A two-helix minibinder and its variants against a DUF615 protein

We begin with a 79-residue minibinder that laid two helices across a mostly helical surface of its target, a DUF615 domain-containing protein from Thermodesulfobacteriota. Every structure and binding outcome here was predicted by computer, and none was measured.

The target sequence was: MAKDDGDRKLSWREIDKLKSQSGLSKIRKKLERQDRTSSVADTKNKQKYLKELDKLFLDKDELEKQSFLEKLHQQYGNKNFKKLAKEFVEKYGLPEDWRTLMLFLDLEDKTLVLQTLEKIKETFPQKTTTEKQGMLSKLKTMVLTSKDETISFKVETLLKELSL

The starting binder was: SIAAELEAKDLKLEVKTFERMHRNLLNLVGEAIREGRSKRLITQLAEVAIEVGGTLAEVRREHREAEERVRRAEEAEAQ

On the binder's first helix, Asp10 formed a salt bridge with target Arg99, while Glu14, Thr17 and Phe18 gathered around target Trp98. On its second helix, Leu41, Gln44 and Leu45 met target Leu144, and Glu51 paired with target Lys140. Each design mutated the best binder so far, which I'll call the parent.

The first mutation, Q44A, shortened the glutamine resting on target Leu144. Predicted binding went down, and the variant could not be placed reliably on the target. Reduced cover of Leu144 was one possible cause.

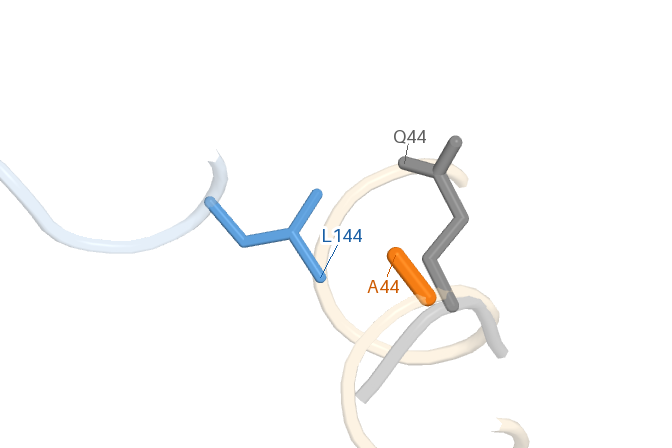
Q44A near target Leu144, overlaid on the parent's pose, with the old side chain gray, the new one orange and the target residue blue. The close-ups each come from a single predicted structure, whose polar contacts are dashed; the text counts only contacts that most of the models share.

L6G/M21D changed a leucine touching target Glu14 and Lys17 and a methionine touching target Met102 and Gly134. The computed verdict was unfavorable, with no trustworthy pose. Glycine can loosen a helix and aspartate is costly to bury, so either could have been responsible.

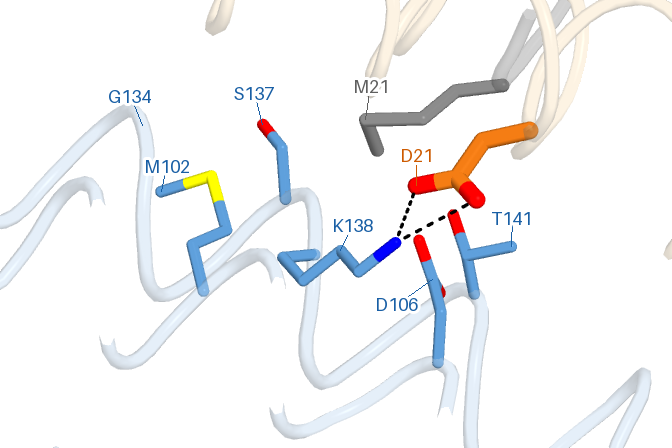
M21D among target Met102, Asp106, Gly134, Ser137, Lys138 and Thr141.

K9Y/V59A replaced a lysine near target Lys17 and a second-helix valine lying against target Thr130. The modelled hold on the target was far stronger, and this design became the parent. Neither new residue kept a steady target contact. Relief of repulsion between the lysines may have helped, but the two mutations were not tested separately.

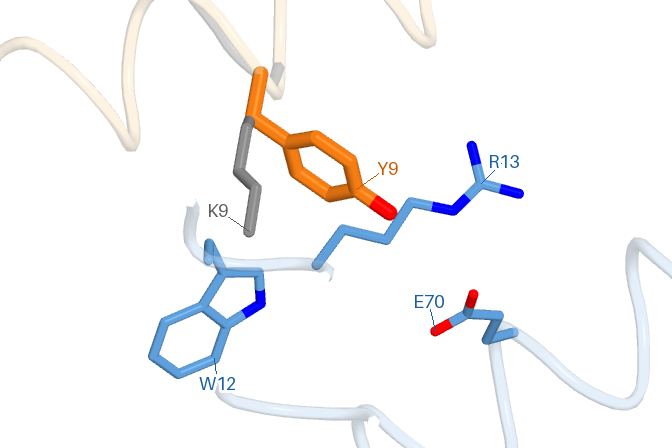
K9Y with target Trp12, Arg13 and Glu70, the earlier binder overlaid on the variant's pose.

E51D took one carbon from the side chain that formed the salt bridge to target Lys140. The target was predicted to be bound far worse than by the parent. The binder shifted, and its Asp51 only grazed that lysine. Apparently the charge needed glutamate's reach to be useful.

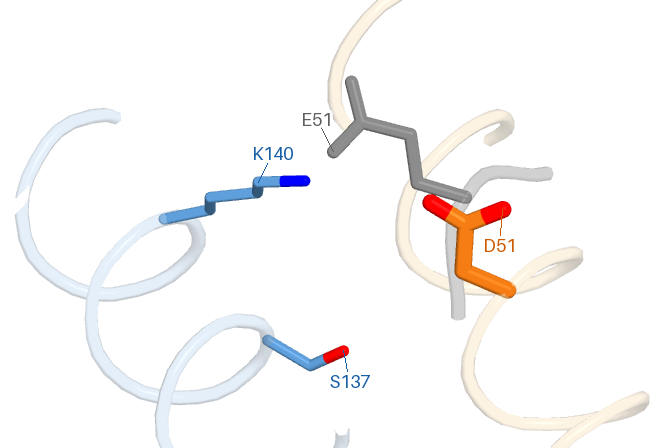
E51D beside target Ser137 and Lys140.

I2M altered the start of the first helix, where the parent's isoleucine had no lasting target contact. Predicted binding fell sharply, and no reliable pose emerged. The contacts did not explain this result.

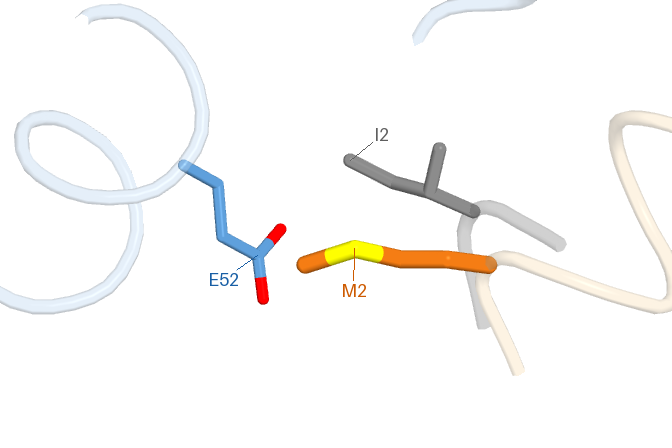
I2M near target Glu52, overlaid on the parent's pose.

L25N put an amide in place of the first-helix leucine lying on target Thr141. The prediction was favorable, and the mutation was carried forward. Binder Asn25 made a hydrogen bond to that threonine, although binder Val48 lost its contact with target Lys140. The threonine's hydroxyl probably suited a polar partner better.

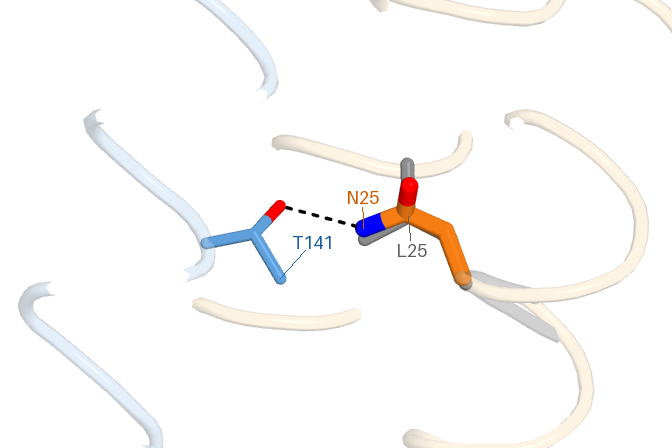
L25N beside target Thr141, the earlier binder overlaid on the variant's pose.

F18T removed the aromatic ring nestled against target Trp98, Thr130 and Gly134. The binder's predicted hold was weaker. In a shifted pose, its Thr18 only brushed Trp98, and its Tyr9 lost contacts it had by then acquired with target Gly23 and Lys26. A polar group may have been unwelcome beside the tryptophan.

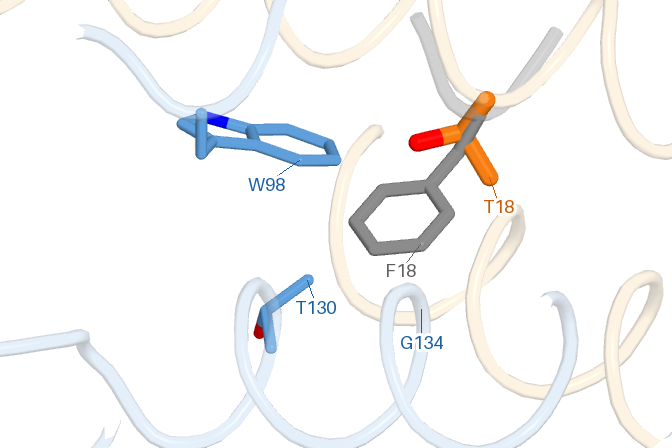
F18T with target Trp98, Thr130 and Gly134.

E14N changed a binder glutamate that leaned on target Trp98 and lay near the similarly charged target Glu131. The target was expected to be bound better, and this design became the parent. Binder Asn14 stayed against Trp98 and formed hydrogen bonds to target Trp98, Arg99 and Glu131. Binder Asp10 gained a backbone hydrogen bond with target Arg99, though it also came near Glu131. The likely benefit was exchanging a repelled carboxylate for a neutral amide that could both donate and accept hydrogen bonds.

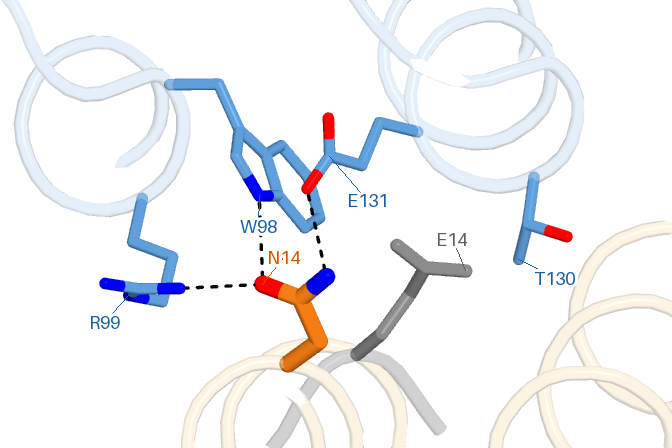
E14N among target Trp98, Arg99, Thr130 and Glu131.

I2V trimmed an isoleucine that, in this parent, touched target Tyr49 and Leu53. Predicted binding was flat, so the parent stayed. The pose moved and the valine met target Ser25 instead, suggesting that this end of the helix had no fixed partner.

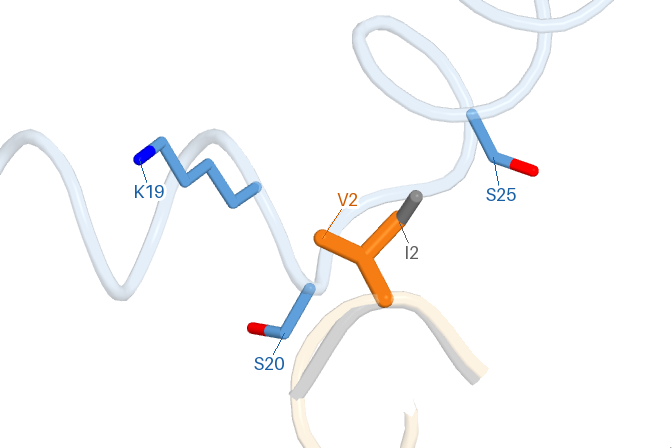
I2V with target Lys19, Ser20 and Ser25, the parent overlaid on the variant's pose.

E5I/L13H replaced a glutamate with no stable target contact and a leucine resting on target Arg99. The computed verdict was neutral. Binder Ile5 found no steady partner, His13 still lay against the arginine, and Ile2 left target Tyr49 as the pose changed. Histidine seemed able to supply similar packing.

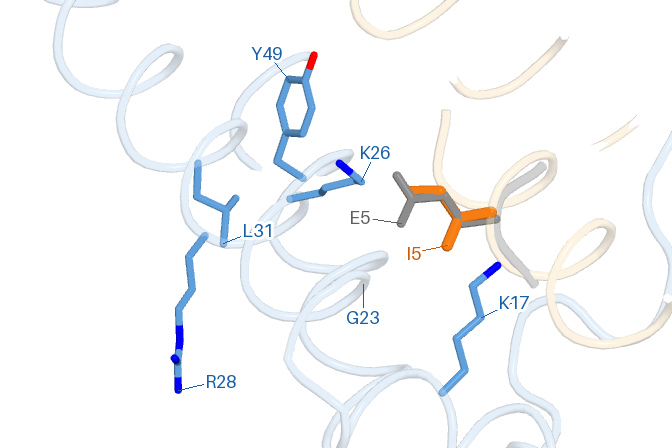
E5I with target Lys17, Gly23, Lys26, Arg28, Leu31 and Tyr49.

E5Y/R20M changed that same glutamate along with a first-helix arginine touching target Tyr76 and Leu103. The modelled hold was essentially unchanged. The binder repositioned, its Tyr5 making no lasting contact and its Met20 keeping only Tyr76. The arginine may have served mainly through its long carbon chain.

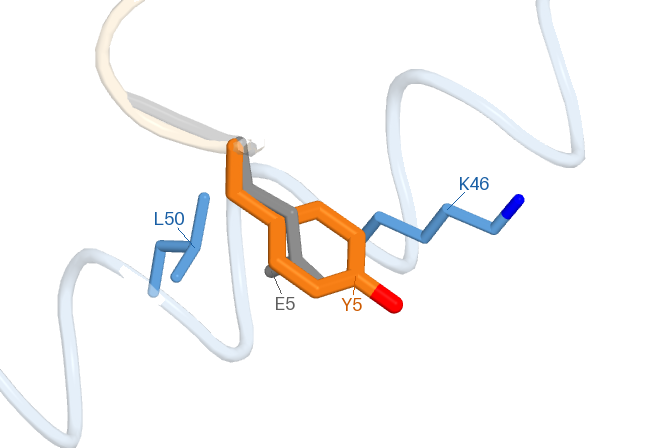
E5Y with target Lys46 and Leu50, the parent overlaid on the variant's pose.

R20M/A59S paired the same arginine replacement with a change to an alanine that skimmed target Thr130. The target was predicted to be bound about as well as by the parent. Binder Met20 reached both target Tyr76 and Leu103, and the serine still only skimmed Thr130. As the pose shifted, binder Ile2 and Glu51 lost their packing against target Tyr49 and Lys140, respectively. Again, the charge at position 20 looked dispensable.

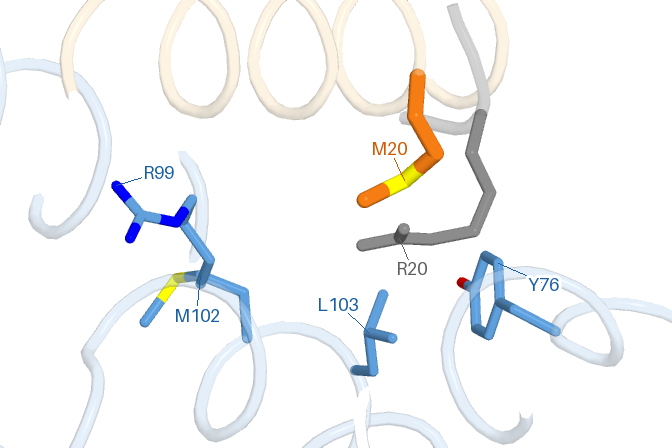
R20M among target Tyr76, Arg99, Met102 and Leu103.

F18V returned to the ring lying against target Trp98, Thr130 and Gly134. Predicted binding stayed level. The binder moved, its Val18 kept only Trp98, and its Arg20 lost target Leu103. Valine has nearly threonine's shape, so their different outcomes pointed to the hydroxyl as the earlier problem.

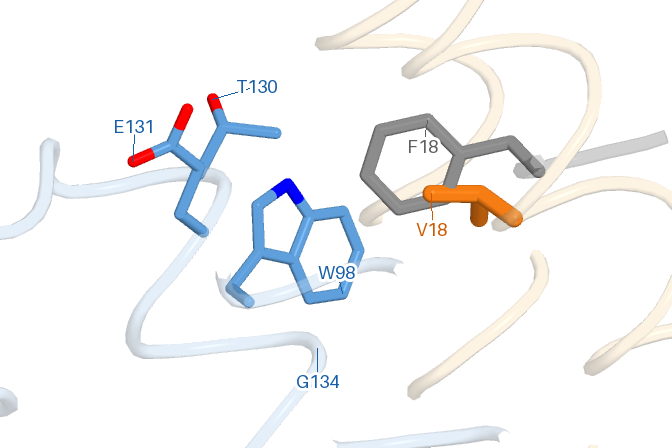
F18V with target Trp98, Thr130, Glu131 and Gly134.

M21L replaced a methionine that now sat against target Gly134 and Lys138. The prediction was neutral. The leucine settled on target Trp98 in an altered pose, so one nonpolar contact may have compensated for the others.

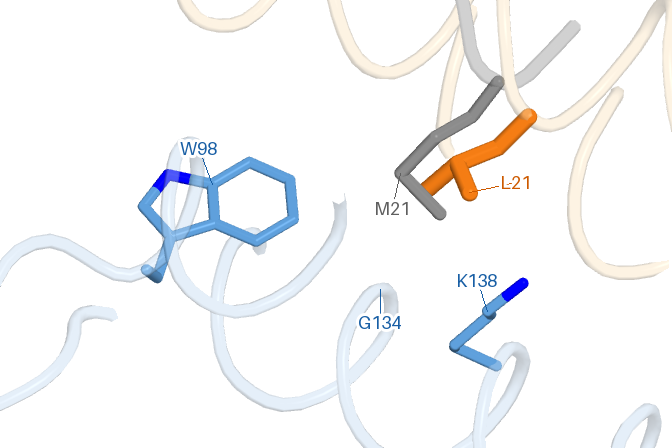
M21L with target Trp98, Gly134 and Lys138.

L41Y/E67K changed two second-helix residues, a leucine on target Leu144 and a glutamate without a steady target partner. The computed hold was about the same. In a shifted pose, binder Tyr41 lay against Leu144 and formed a hydrogen bond to its backbone, while binder Lys67 remained unengaged. The added bond brought no evident net gain in this pairing.

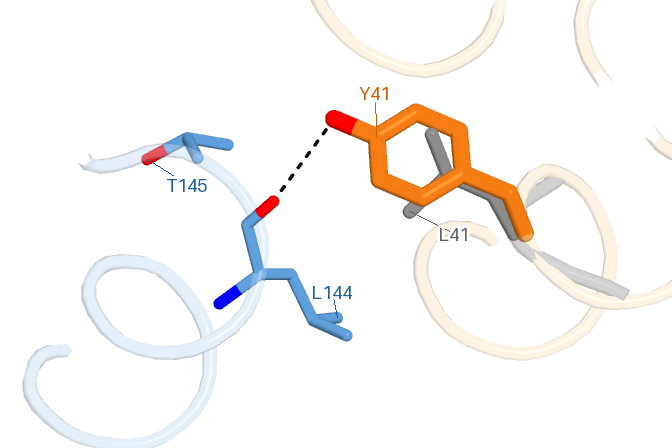
L41Y beside target Leu144 and Thr145, the parent overlaid on the variant's pose.

F18D placed a carboxylate where the ring had met target Trp98, Thr130 and Gly134. The target was expected to be bound worse than by the parent. The aspartate hardly reached Trp98 and Thr130. Binder Asp10 also lost its backbone hydrogen bond with target Arg99, and binder Asn14 its bond to target Glu131. A negative charge probably fit poorly beside the tryptophan and that glutamate.

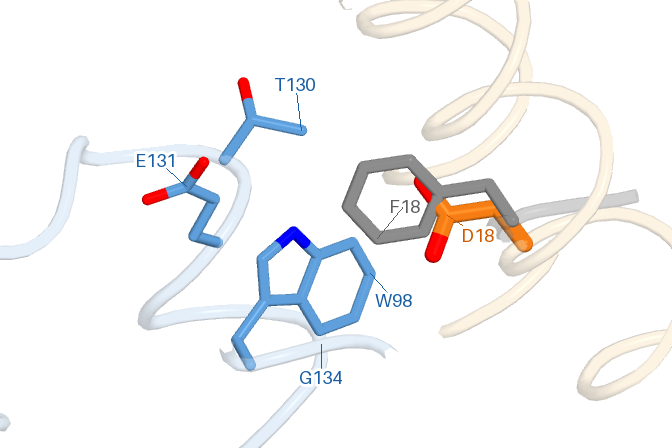
F18D with target Trp98, Thr130, Glu131 and Gly134.

F18A cut the same phenylalanine side chain back to a methyl group. Predicted binding was flat. The alanine had no steady target contact, but the binder shifted, bringing its Leu6 against target Lys17 and its Glu74 into a salt bridge with target Lys30. Those contacts may have offset the missing ring.

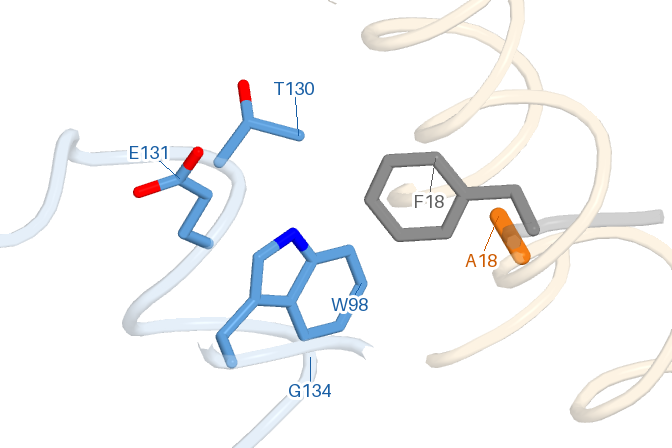
F18A with target Trp98, Thr130, Glu131 and Gly134.

F18I offered target Trp98, Thr130 and Gly134 a branched hydrocarbon in place of the ring. The computed verdict was neutral. The pose changed and the isoleucine retained Trp98, consistent with nonpolar character mattering more than size here.

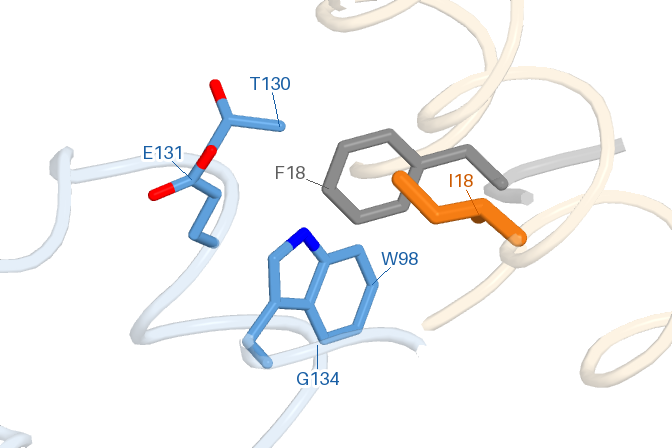
F18I with target Trp98, Thr130, Glu131 and Gly134.

The best design overall was therefore the parent established by E14N. It carried K9Y/E14N/L25N/V59A, had a confidently modelled interface and was predicted to bind far better than the start.

Its sequence was: SIAAELEAYDLKLNVKTFERMHRNNLNLVGEAIREGRSKRLITQLAEVAIEVGGTLAEARREHREAEERVRRAEEAEAQ

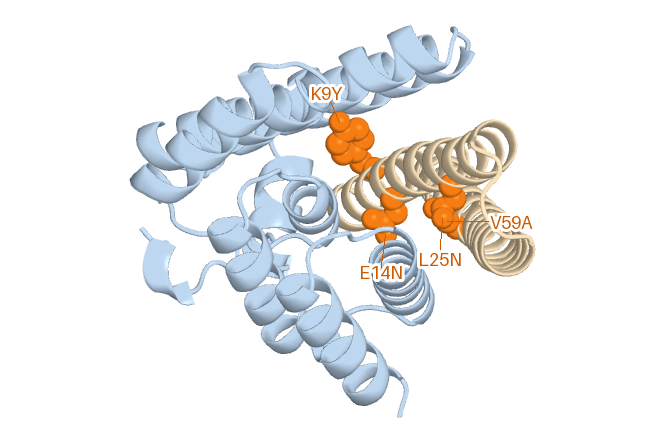
The whole final complex, with the target pale blue, the binder pale orange and side chains that differ from the start as orange spheres.

So what did this target want? On the binder's first helix, the predictions favored neutral hydrogen-bonding side chains at two places: Asn14 facing target Trp98, Arg99 and Glu131, and Asn25 facing target Thr141. Between them, they favored a nonpolar residue at binder position 18 and accepted methionine or leucine at 21. On the second helix, they favored glutamate at 51, long enough to reach target Lys140, and glutamine over alanine at 44, beside target Leu144. Binder Asp10, Thr17, Leu28, Leu45, Val48 and Glu62 also lined the interface but were never varied.

The predictions favored K9Y/V59A as a pair, which, like E14N, removed a charge lying near a like charge on the target. They argued against threonine or aspartate at binder position 18, aspartate at 51, the L6G/M21D combination and, for reasons the contacts left open, methionine at 2.